# A minibinder for a methionine-rich site on a sterol-binding protein

A methionine on one of the target's helices was the most distinctive residue of this site, its flexible, nonpolar side chain surrounded by residues from several binder helices. The target was a sterol-binding protein from Bacteroidota, possibly a single domain of it, and the binder was a helical miniprotein of 93 residues. Every structure and binding effect described here was predicted by computation, not measured.

Target sequence: MNNEVFDQLKEKAEAAEAIGGTLKFEVGDLIVYVDGSGNSNIVSQENGEADCTITTTAEVLMDLKNGDLNPMMAVMGGKIKIGGDMGLAMKVQTLLG

Starting binder: SEEFERAIRAFLERAIENGERLISELIVAGNLYEFLNEDDHNHHHRRRHRRLVRLIYRILRRIARRRGGRLSPRKRRLLAFLIRFFRRRLAAQ

Predicted structure:
């Protein structure tokens, strides 16, 4: 995931309602850390523990963007993994919606 | 196509029965897709995606009609959440 995608995600997440916990996206070596435990979401590239971790790869994101992979096939193929608090994972719709 | 639909149904039934992780993965995947394609004007990809969303919505409603009364309250809430999620995406079209 390049700096442009990080900046776009940061802008959206920081404008969104605080998610009530910490959520980390791992995209290969890239970390996007969302600290929503306070009154707002604070986005960084800090690699620390989080209440919820979502793991995927740059290739999967590229395939989703290019239309070579649809969301249903991504999940059925095990290409997106979630660990920790599932309630925070569902907050992705708040962050990116 | 018919085999694809059966695979989707089997997956969605498993997701509802086995709890939040599979449902969360689908919610995350769907939102990532929309985020990555927010400014995309590729009409082929958008039409295929819309058809898929409609198919998933139809399958979820059928599950609710056929199995809704036999699901635990927690599973019924998860199913209702999924139905609302995909209905909202169809309405945005």

That methionine, the target's M72, lay near M73 and M76, while M86 and M90 formed a second patch. The binder's second helix supplied most of the interface, with the other helices at its flanks. Each variant was made from, and compared with, the best design so far, called the parent. Mutations always refer to the binder.

## The central helix

E25->A was predicted to bind better. The glutamate, in the second helix, had lain against the target's V75 and I82, neither of which could offset its charge. Alanine kept the contact with V75, and the binder's neighboring L26 now reached that valine too. Removing a carboxylate from a nonpolar surface probably explained the gain. This variant became the parent.

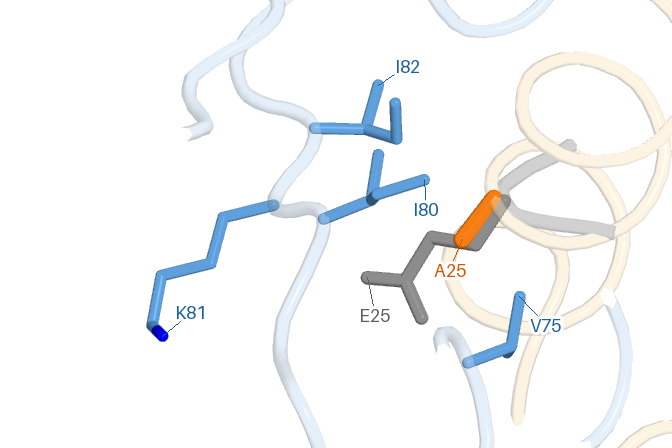
E25->A beside the target's V75, I80 and I82, with the old side chain in gray, the new one in orange and target residues in blue. The close-ups each come from a single predicted structure, whose polar contacts are dashed; the text goes by what most predictions agree on, which may be fewer bonds.

L32->Y, further along the same helix, was predicted to bind more weakly. Leucine had only grazed the target's L61, I80 and L96. Tyrosine reached its F25, T56 and L61, and the binder's N31 gained contact with L96. Despite the added contact, the ring may have been too bulky, or its hydroxyl too costly to bury, in this largely nonpolar recess. Leucine stayed.

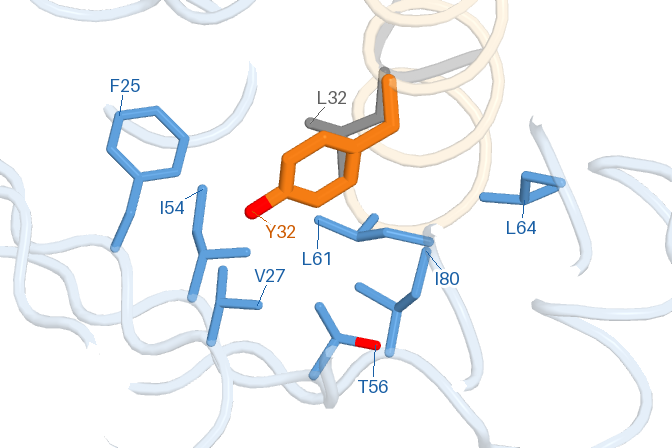
L32->Y among the target's F25, T56, L61 and I80.

## The flanking helices

F81->Y, in the fourth helix, left predicted binding about the same. Both rings rested on the target's M90, and tyrosine added a hydrogen bond to its Q93. Such a bond may do little more than replace those that both groups would make with water. The mutation was not kept.

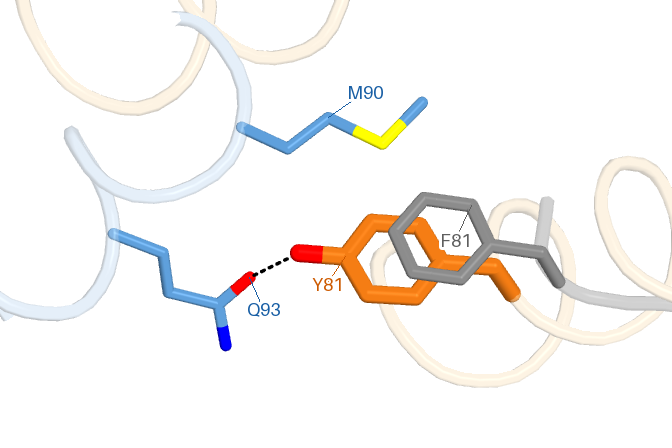
F81->Y with the target's M90 and Q93.

L12->F, in the first helix, came out level with the parent in the prediction. Phenylalanine touched the target's M72 as leucine had, and the binder's F4 picked up M76. Either nonpolar side chain seemed adequate here, and the parent stood.

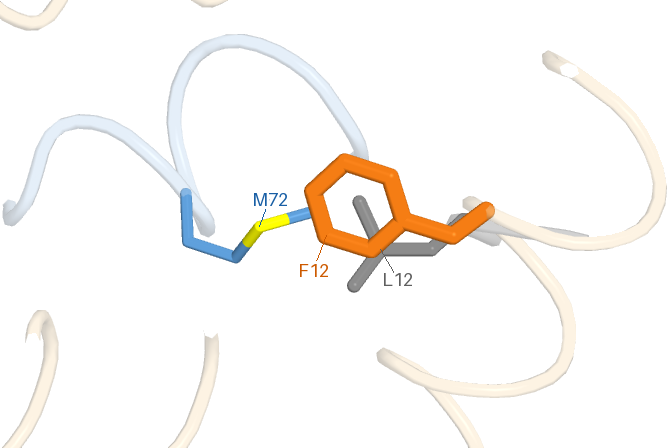
L12->F next to the target's M72.

## The rim around the target's K65 and G67

D40->N/H45->Q came out ahead in the prediction. In the loop after the binder's second helix, D40 had made no lasting contact, and asparagine only brushed the target's K65. In the third helix, glutamine preserved the histidine's contact with the target's G67 and added a hydrogen bond to the backbone of K65. An amide is well suited to exposed backbone, but the gain could not be assigned to either mutation alone. Both were carried forward.

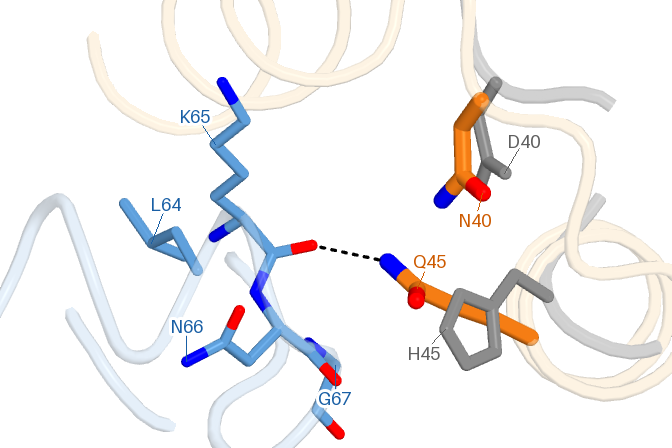
D40->N/H45->Q near the target's L64, K65, N66 and G67.

## The central helix and the methionine patches

N31->S was expected to enhance affinity. Serine touched the target's V92 and Q93, just as asparagine had, but the binder's S24 and I27 both gained contact with the target's M90. Replacing the amide with a shorter side chain may have let the second helix settle more favorably. The mutation joined the parent.

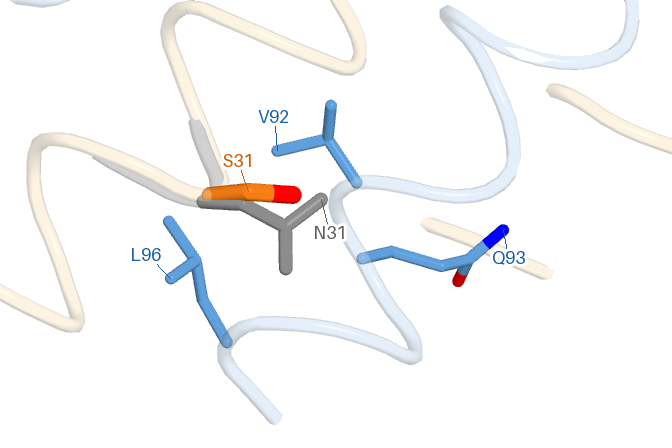
N31->S facing the target's V92, Q93 and L96.

I8->V made little difference to predicted binding. Although a methylene group smaller, valine still reached the target's M72 from the first helix, so the extra carbon appeared dispensable. The parent kept isoleucine.

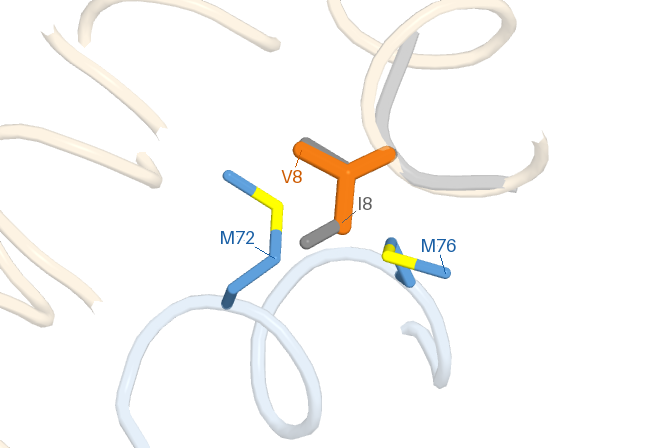
I8->V with the target's M72 and M76.

I23->V/G30->F, both in the second helix, was predicted to bind more tightly. Valine maintained the contact with the target's M90. Glycine had scarcely met the target's P71, whereas phenylalanine covered both P71 and M72. Elsewhere, the binder's F4 gained M76 and its L32 gained L96, while its S24 drew back from M86 and M90 and its H49 left P71.

Aromatic rings pair well with proline and methionine, and replacing glycine usually steadies a helix. Phenylalanine was thus a plausible source of the gain, though it was never tested alone. The pair entered the parent.

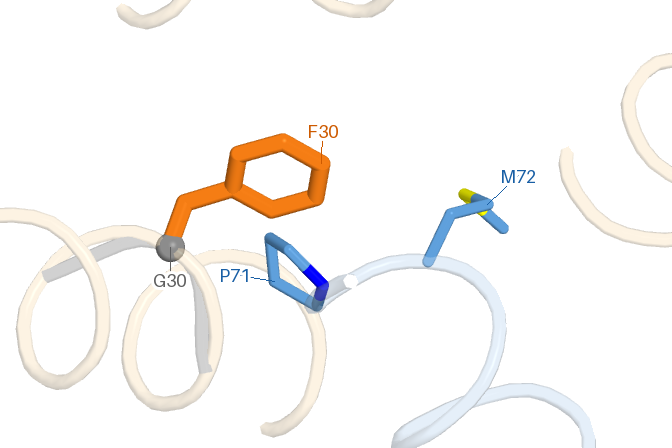
G30->F beside the target's P71 and M72.

S24->A/Y33->A was predicted to be harmless, though no improvement. Serine had touched the target's I82 and hydrogen-bonded to the backbone of M86; alanine instead made nonpolar contact with M86 and M90. At binder position 33, removing the ring gave up the target's L64 but retained P71. Either both changes were minor or they offset each other, and neither was adopted.

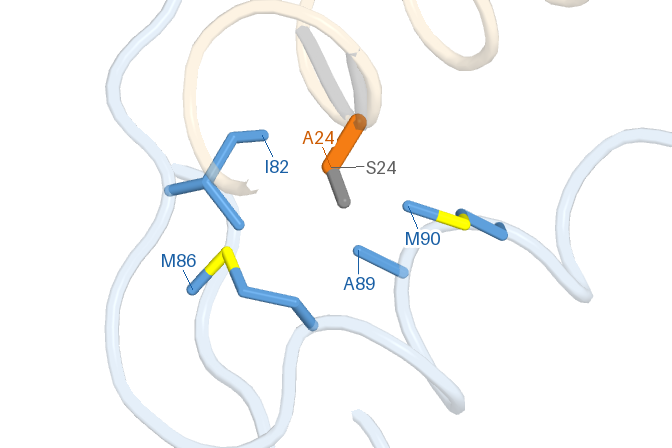
S24->A among the target's I82, M86, A89 and M90.

## The edges of the interface

F85->Y, in the fourth helix, had no clear effect in the prediction. Both rings lay against the target's Q93, and the hydroxyl found no new partner. Phenylalanine remained.

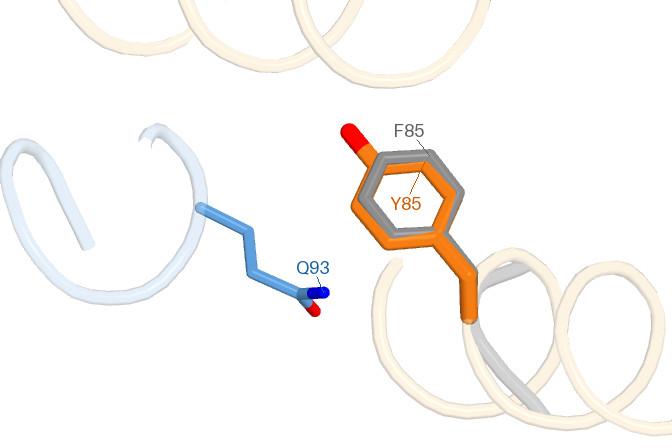
F85->Y alongside the target's Q93.

With R21->E, expected affinity was essentially unchanged. Both side chains touched the target's M86 from the second helix. Tolerance of a charge reversal suggested that the contact relied on the aliphatic stem, leaving the charged tip in solvent. The parent retained arginine.

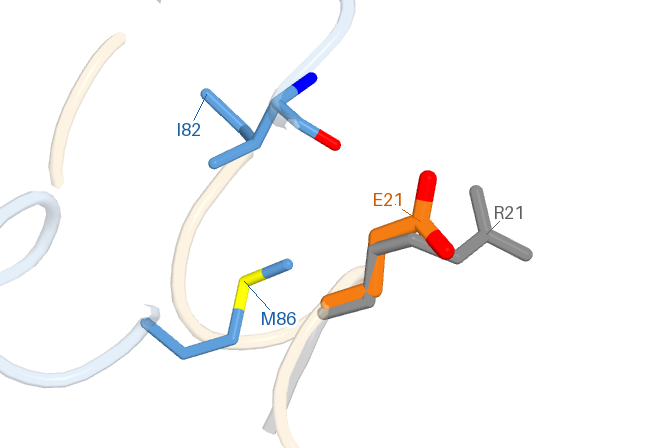
R21->E near the target's I82 and M86.

F4->E was also predicted to bind about as well as the parent. The phenylalanine, near the binder's amino terminus, had covered the target's M73 and M76, while glutamate made no persistent contact. The contacts did not explain why this loss cost so little, though the patch may simply have been peripheral. The mutation was set aside.

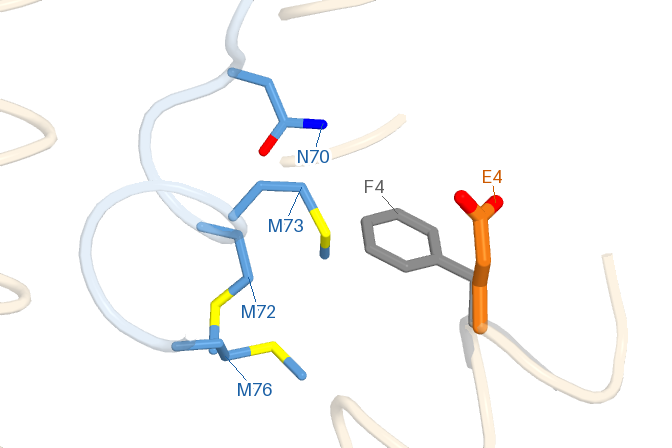
F4->E near the target's M72, M73 and M76.

Q45->E came out even in the prediction. Glutamate, lacking the amide's hydrogen-bond donor, lost the bond to the backbone of the target's K65 and only skimmed G67. This cast doubt on that bond as the reason for the earlier gain from D40->N/H45->Q. Glutamine stayed.

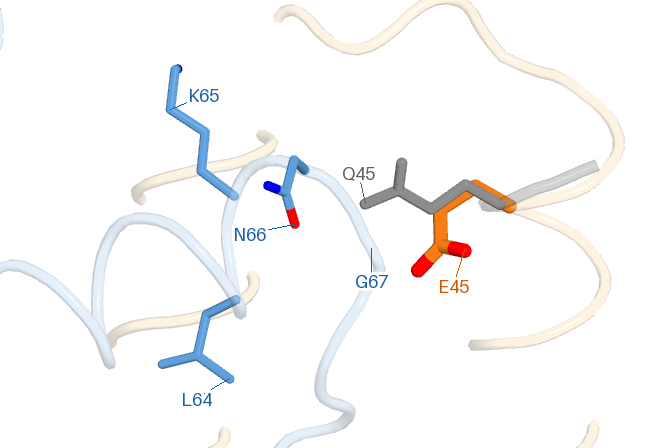
Q45->E with the target's K65, N66 and G67.

## The nonpolar faces of the first and second helices

I27->M was predicted to be neutral. Isoleucine had spanned the target's M90 and Q93, whereas methionine touched only M90. Nonpolar cover for M90 was apparently sufficient at this position, and the parent was unchanged.

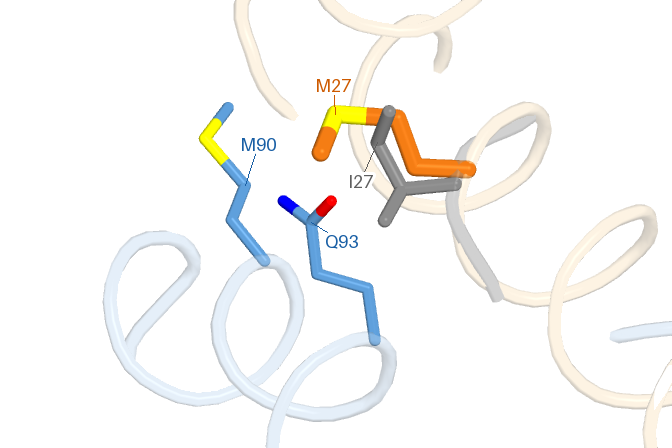
I27->M beside the target's M90 and Q93.

F11->Y/S31->V was expected neither to enhance nor to reduce affinity. Tyrosine preserved the ring's contacts with the target's M72, V75 and M76. Serine by now touched only the target's V92, and valine extended this to Q93 and L96. The binder's A7 gained M76, but its L26 lost V75 and its I27 lost M90 and Q93. Contact seemed to have been redistributed rather than improved, and neither mutation was kept.

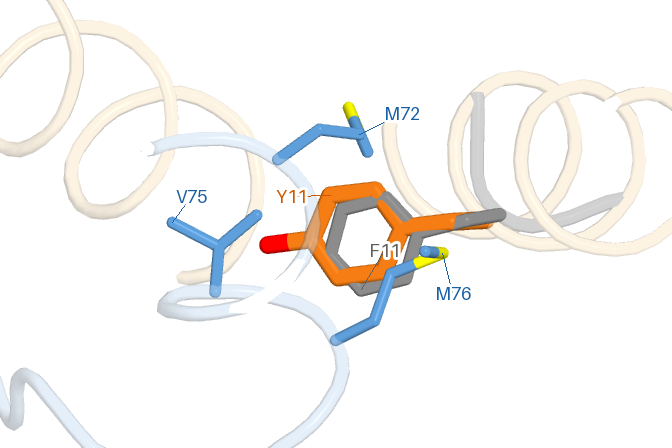
F11->Y against the target's M72, V75 and M76.

I8->M/A25->G finished on a par with the parent in the prediction. Methionine held the contact with the target's M72, which gained the binder's F4 and L12 as neighbors and lost its I56. Alanine by this stage only grazed the target's V75, I80 and I82, and glycine likewise skimmed V75 and I82. This fitted the idea that shedding glutamate had mattered more than adding alanine's methyl group. The pair was not retained.

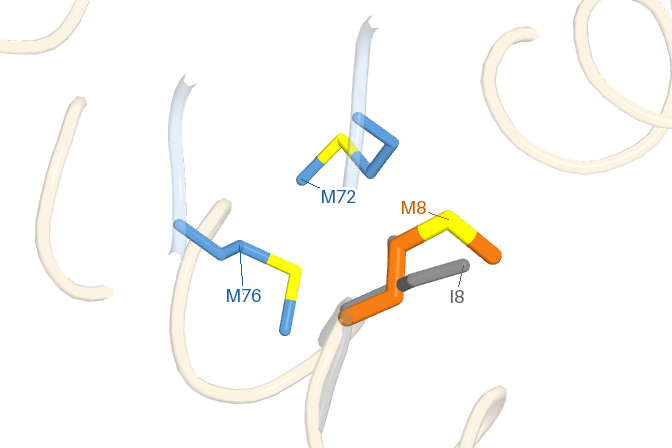
I8->M with the target's M72 and M76.

## The assembled interface

The best design carried I23->V/E25->A/G30->F/N31->S/D40->N/H45->Q. It was predicted to bind far better than the starting binder, and its interface was modelled with confidence.

Final binder: SEEFERAIRAFLERAIENGERLVSALIVAFSLYEFLNEDNHNHHQRRRHRRLVRLIYRILRRIARRRGGRLSPRKRRLLAFLIRFFRRRLAAQ

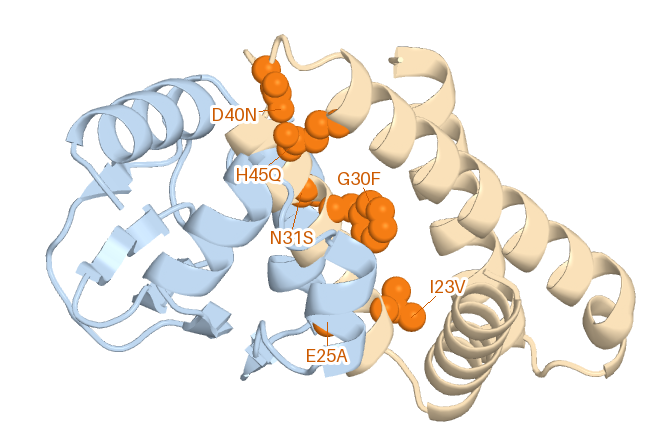
The whole final complex, with the target in pale blue, the binder in pale orange and the side chains that differ from the start as orange spheres.

## What the target wants from a binder

The predictions favored a largely nonpolar face centered on the binder's second helix. Binder residues I8, F11, L26, F30, L52 and I56 enclosed the target's M72, with the ring at position 30 also covering P71. The binder's V23, I27 and F81 covered the target's M90. Among these, positions 8, 11, 27 and 81 tolerated other nonpolar or aromatic side chains.

Several further contacts persisted but were never tested by mutation. The binder's V28 sat among the target's I54, I82, A89 and V92; its F35 lay against Q8, L9, K12 and L96; and its L36 met L61, L64 and K65. Polar links came from the binder's L36 and N37, hydrogen-bonded to the target's K65 and L64, and from a salt bridge between its E38 and the target's K12.

The predictions preferred a small, uncharged residue at binder position 25, a short side chain such as serine at 31, and leucine at 32. They also favored asparagine at 40 together with glutamine at 45, although glutamate at 45 did about as well. They argued against glutamate at 25, asparagine at 31 and tyrosine at 32. Added hydroxyls and altered charges at the edges brought no clear predicted benefit, and more contact did not by itself mean better predicted binding.